How does a small helical protein grip a surface made entirely of loops? The site here, on a bacterial intradiol ring-cleavage dioxygenase, mixes acidic and basic side chains with aromatic rings and several glycines, which offer only backbone. A binder has to make up for the water it displaces from the polar groups while also fitting the nonpolar ones.

The target sequence is: MREPALAQAPLAATPECHDGDTATVRQTEGPFFKPSSPERAELIEPGMAGQPIELVGFVLARACRPVANALVDLWQADANGDYDNSGFRLRGHVRADTEGRYRFRTVVPGAYEGRTRHFHVKVAPPAGRLLTTQLYFPGEPKNARDGLFRKELLIRTAKNEGWLAGRFDFVLDMR

The starting design, a 76-residue minibinder, is: MKKEYNRDKGGELLTEEELRIYAGEYLRNYLKKNGKKLTSKVKKKFKKFFKKNLESVTVKNAEEFAKKFAKIEFGI

The two are predicted to dock like this:
């Protein structure tokens, strides 16, 4: 299988991150977080249903300073809107690199009753406060009907040869 | 205080709407396990049930609360 042609080389510093930029909005954990997820960026398993997406971005502090080795812990429903609560399918964590970059390869989560499509994520510097939040998808009709939806938490997306390329940069409230 | 009981496991205080959605996620999972659907009619009933019982619903009891509704509505 050919790796998606997502433009990794010009994954530039966040254009929206400026001096005085706003920290990423917190959201609720929800009921289905599981601690001790596997350390892995590759969440897709053989035969798994759903639209593949490569989610990339930076973990930044205030003033757009990269947060090396930040934890990014992701969990989500599968394409049918169901969580794996007995195991760890579609759950994993990574550490951001020296420039604060993180990446996951996964599937677009299904919407379910009362919730638009979303990722759950926890983000932490190596030492410091944990951010818990959710990420949302543009163009989803259910966004308008999901009481948790925040436009500040929209992933930027683009099609890339059978994959979706997704981008979101976290700004932690730290110096 | 009642608001203190509505903190999720990460310590974030939930609004009433957030708590209802939280409990509703348990409800949806439970109904699916038991072969039932969370239709718009059932959602409206759950919303009313939640509102009538808001004083007693917490993050800690949200799953039990959802199962109580399912027992009333579907006998499961």

All the structures and outcomes here come from computation, and none from measurement. Each trial mutates the binder and compares it with the reference, meaning the best design so far.

Q: What does I21A, in the binder's second helix, do to the complex?

A: The modelled interaction gets weaker. I21 rests against the target's G147 and L148, and with alanine there is no reliable predicted binding mode. A lone methyl group probably cannot fill the same space. The starting design remains the reference.

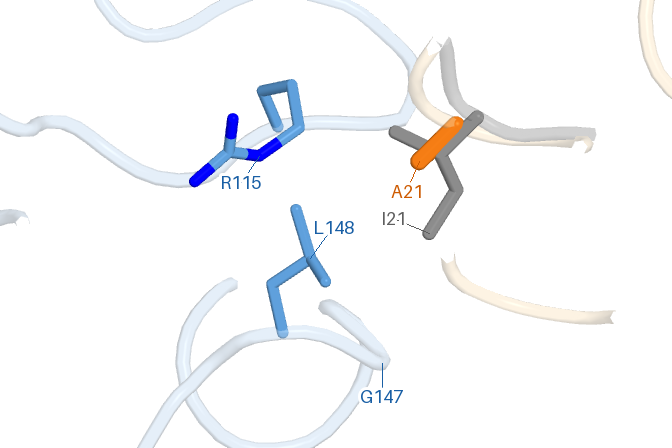
I21A near target R115, G147 and L148, with the old side chain gray, the new one orange and target residues blue. Here and below, any dashes link polar atoms that lie close in one sampled model; the text goes by what most predictions agree on, which may be fewer bonds.

Q: How does I21M fare at the same position?

A: It is predicted to destabilize the complex, and is dropped. The model cannot place this binder with confidence either. Methionine is nonpolar and long enough to reach target G147 and L148, so the branched shape of isoleucine may matter as well as its bulk.

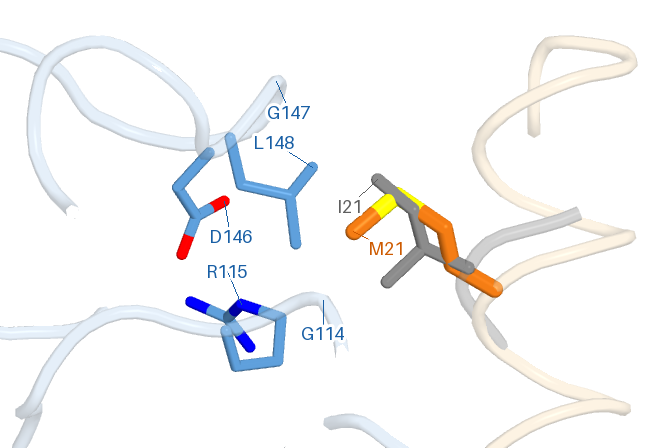
I21M near target R115, G147 and L148.

Q: What happens with E17H and E18D together, in the second helix?

A: The pair weakens the modelled interaction and is not kept. In the reference, E17 only grazes target G147, while E18 lies against target T28 and L148. The variant has no dependable pose. Shortening E18 could cost packing, but the two effects cannot be separated.

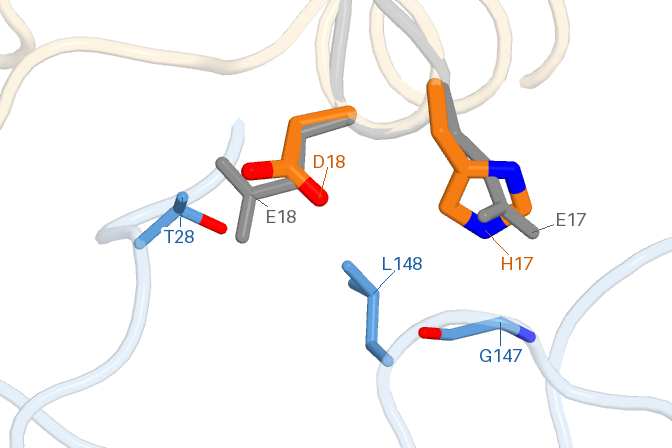
E17H and E18D laid onto the earlier design's pose, near target T28, G147 and L148.

Q: What about I21T, which keeps a branch next to the backbone?

A: Predicted binding is weaker, so isoleucine stays. Once again the docking is uncertain. Threonine is smaller and carries a hydroxyl, and taken with alanine and methionine it suggests that target G147 and L148 favor size, branching and nonpolar character together.

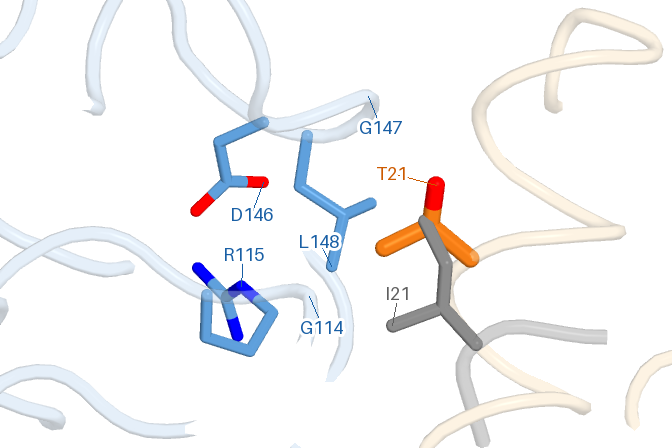
I21T near target R115, G147 and L148.

Q: What is the effect of K9P, in the loop before the second helix?

A: The modelled interaction gets stronger, and this becomes the reference. K9 leaned on target E29, whereas proline only brushes E29 and G30. Next door, binder D8 gains packing on target T28 and E29 and a hydrogen bond to the G30 backbone. Proline restricts the chain, so it may hold D8 in a useful position. The gain comes despite binder E18 leaving T28, I21 leaving L148, and E25 losing its salt bridge to target R115.

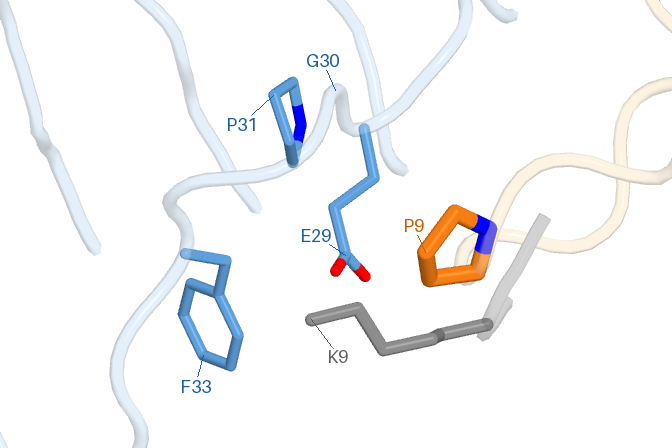
K9P near target E29, G30 and P31.

Q: How does the complex respond to E25L, in the second helix?

A: It is predicted to be much less stable, and the mutation is discarded. E25 lies across target P31, F32 and Y112 and hydrogen bonds to Y112. Leucine might seem suited to those rings, but it cannot make that bond, and no convincing pose emerges.

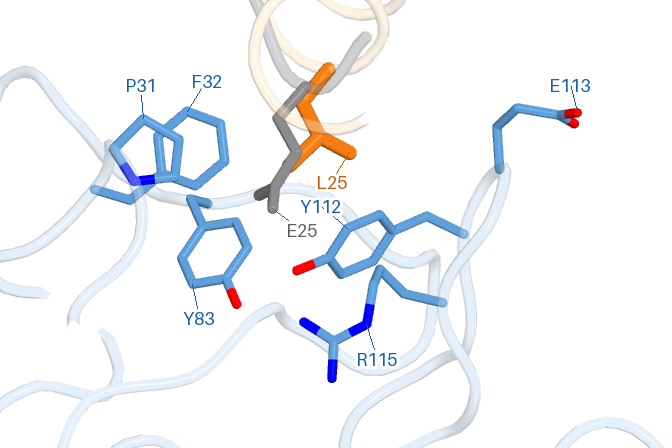
E25L near target P31, F32, Y112 and R115.

Q: What comes of pairing R28H, in the second helix, with L38N, in the loop after it?

A: Together they are predicted to stabilize the complex, and both enter the reference. Histidine keeps the arginine's packing on target Y112 and its hydrogen bond to the G81 backbone, but gives up the N80 backbone bond and the D82 salt bridge. Asparagine sits against target E113, as leucine did. Elsewhere, binder I21 shifts from target R115 onto G147 and L148, and binder E25 packs against R115. The helix may be seating better, though this trial cannot credit either mutation alone.

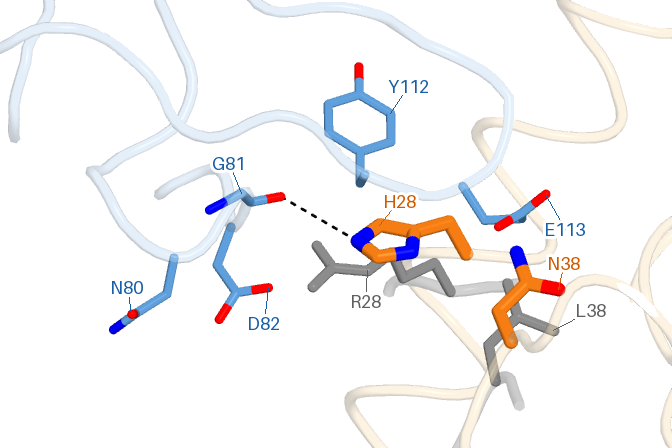
R28H and L38N near target G81, D82, Y112 and E113.

Q: What does E25Q, which removes a charge with little change in shape, do?

A: The modelled interaction weakens, so glutamate is retained. In this reference, E25 both hydrogen bonds to target Y112 and forms a salt bridge with target R115. Glutamine still covers P31, F32 and Y112 but makes neither polar link. Binder I21 also slips off G147, and H28 loses its bond to G81, suggesting that the carboxylate helps position the whole helix.

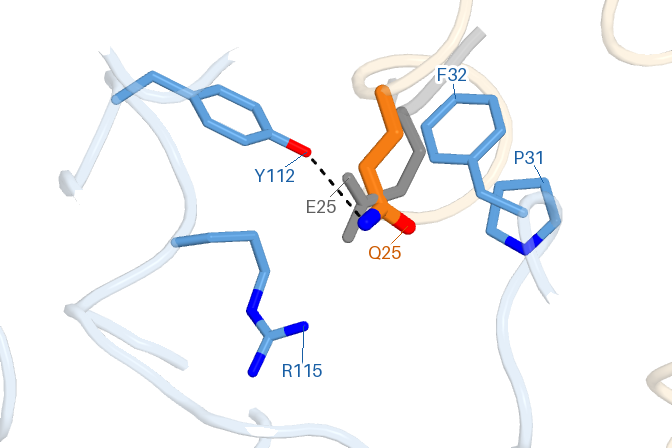
E25Q near target P31, F32, Y112 and R115.

Q: How does G10D, beside the binder's proline, turn out?

A: Predicted binding becomes far weaker, and the reference is unchanged. G10 hardly meets target E29. Aspartate adds a salt bridge to target K122 and a hydrogen bond to T132, but puts a negative charge close to E29, while binder H28 loses its G81 bond. Repulsion, perhaps with the loss of glycine's backbone freedom, seems to outweigh the new contacts.

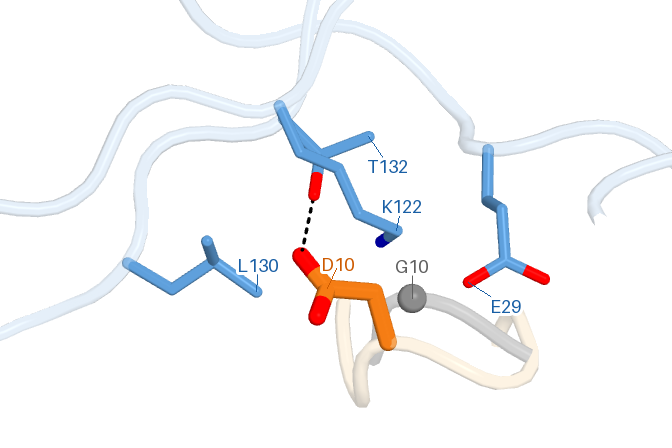
G10D near target E29, K122 and T132.

Q: What about D8T, in the same loop?

A: A large destabilization is predicted, so D8 stays. Aspartate nestles against target T28 and E29 and hydrogen bonds to the backbone of E29 and G30, while threonine only skims T28 and E29. Binder E12 picks up hydrogen bonds to those two residues but loses its salt bridge to target R26, and the H28 bond to G81 goes too. A hydroxyl appears to be a poor substitute for this carboxylate.

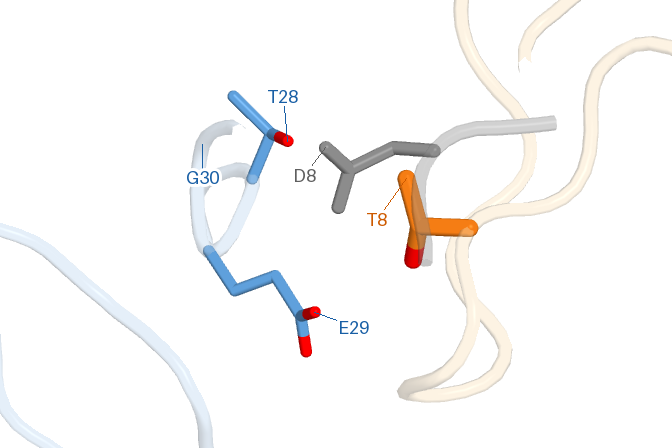
D8T near target T28, E29 and G30.

Q: What happens when E17D shortens an acidic side chain in the second helix?

A: The modelled interaction gets weaker, and the mutation is left behind. The faint touch of E17 on target G147 gives way to no consistent contact. That explains little, although aspartate's lower preference for helices could contribute.

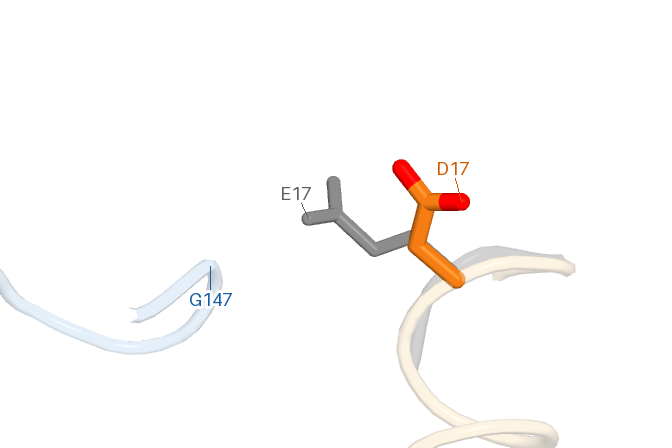
E17D near target G147.

Q: How does D8L compare with the reference?

A: It is predicted to destabilize the complex severely and is set aside. The binder no longer has a well-defined placement. Leucine branches at the same point as aspartate but cannot accept hydrogen bonds from the backbone of target E29 and G30. As with threonine, the missing carboxylate is the likely cause.

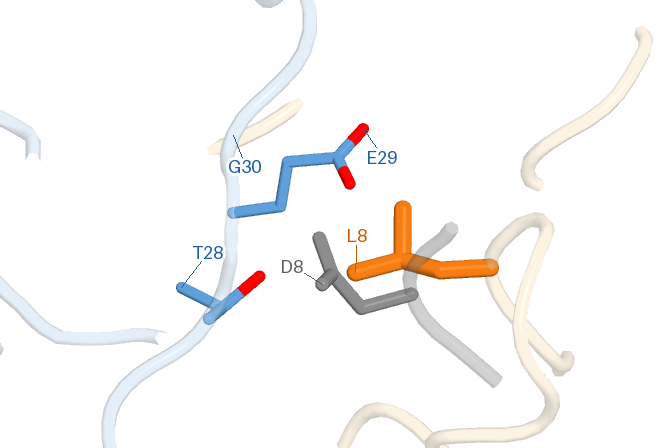
D8L near target T28, E29 and G30.

Q: What does the flexible side chain of E25M do?

A: The modelled interaction is much weaker, so E25 remains. Methionine covers target P31, F32 and Y112, but the Y112 hydrogen bond and R115 salt bridge vanish, along with the contacts of binder I21 to G147 and H28 to G81. All the replacements tried here point to a need for negative charge, and the nonpolar ones fare worst.

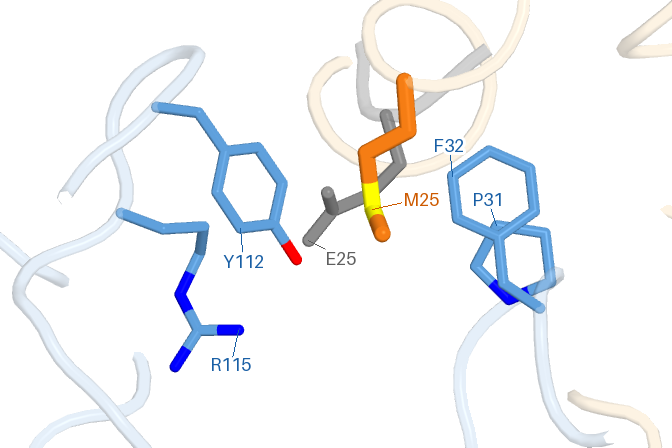
E25M near target P31, F32, Y112 and R115.

Q: What follows from K32R, further along the second helix?

A: The complex is predicted to be more stable, making this the new reference. Both lysine and arginine form a salt bridge with target D82, so the contacts do not account for the difference. Arginine's broad guanidinium group may simply meet the carboxylate with better geometry.

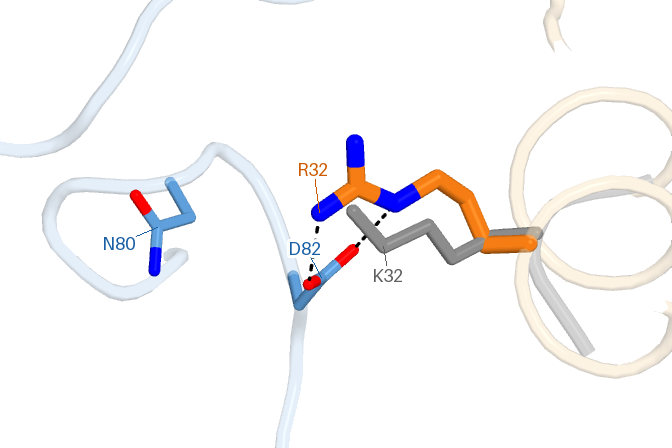
K32R near target N80 and D82.

Q: What does N38L, a return to the starting residue, do?

A: It strengthens the modelled interaction and is carried forward. Either side chain rests on target E113, leaving no obvious explanation, though leucine may suit that glutamate's carbon stem. The result hints that R28H drove the earlier paired gain, but histidine was never tested alone against that earlier reference.

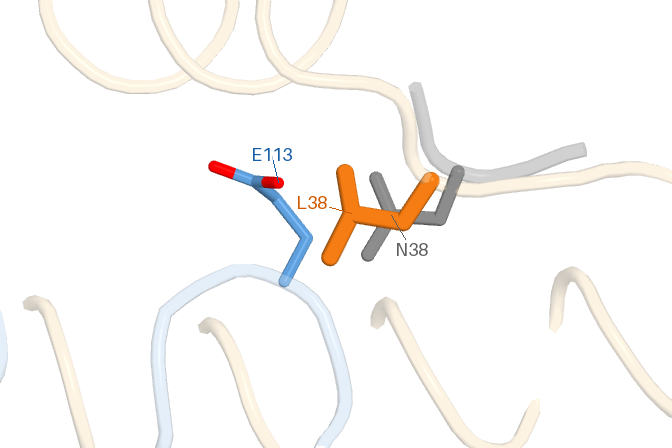
N38L near target E113.

Q: How does E12H, in the loop before the second helix, fare?

A: Predicted binding is essentially unchanged, and the reference keeps E12. Glutamate lies against target R26 and T28 and forms a salt bridge with R26. Histidine lies against Q27 and T28 instead, while binder D8 loses its packing on target E29. The salt bridge therefore looks replaceable.

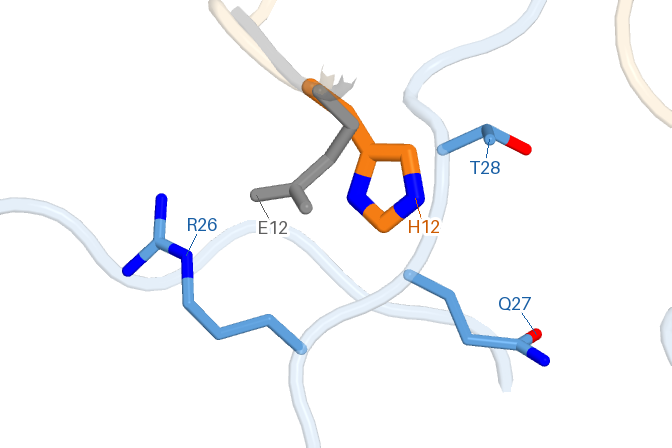
E12H near target R26, Q27 and T28.

Q: What is the result of combining P9K, in that loop, with N29S, in the second helix?

A: The pair is predicted to destabilize the complex, and neither is kept. Serine touches target F32, as asparagine did, and lysine only grazes target E29. Binder G10 gains a backbone hydrogen bond to E29, but D8 loses its packing on T28 and E29 and its bond to G30. Those are the contacts that arrived with proline, which makes P9K the suspect, although N29S may contribute.

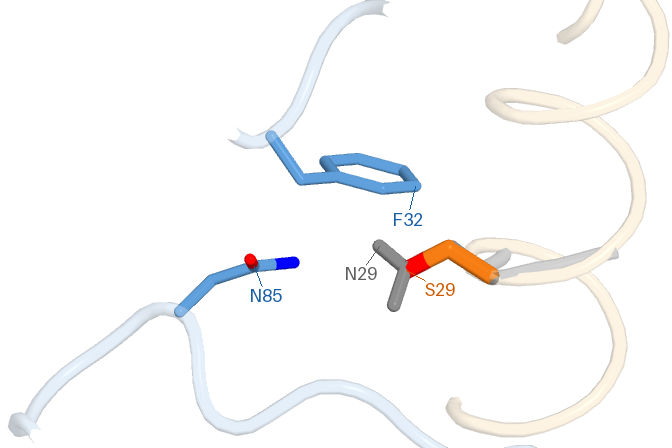
N29S near target F32 and N85.

The best design overall carries K9P, R28H and K32R, with position 38 back at leucine. It is predicted to bind far more strongly than the starting design, and its modelled interface is confident.

Its sequence is: MKKEYNRDPGGELLTEEELRIYAGEYLHNYLRKNGKKLTSKVKKKFKKFFKKNLESVTVKNAEEFAKKFAKIEFGI

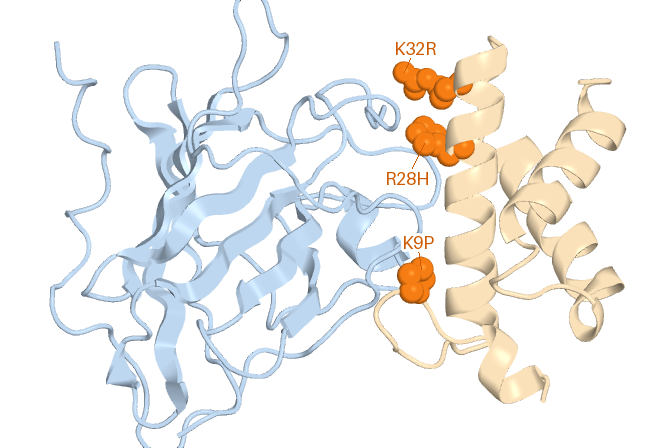
The whole final complex, with the target pale blue, the binder pale orange and side chains that differ from the start as orange spheres.

So what does this target want? Above all, the predictions favor two carboxylates on the binder: D8 against the backbone of target E29 and G30, and E25 linking target Y112 and R115. They favor proline at 9, apparently to position D8, and isoleucine at 21 against target G147 and L148.

Further along, the preferred design has H28 on target G81 and Y112, R32 bridging to D82 and bonding to the N80 backbone, and L38 on E113. Binder Y22 and Y26 cover target P31, and K43 pairs with E113, though none of these three was varied. Position 12 accepts glutamate or histidine.

The predictions disfavor neutral replacements at 8 or 25, even where nonpolar packing looks inviting. They also argue against a smaller or unbranched side chain at 21, aspartate in place of E17, and an acid at 10, where it crowds the target's E29.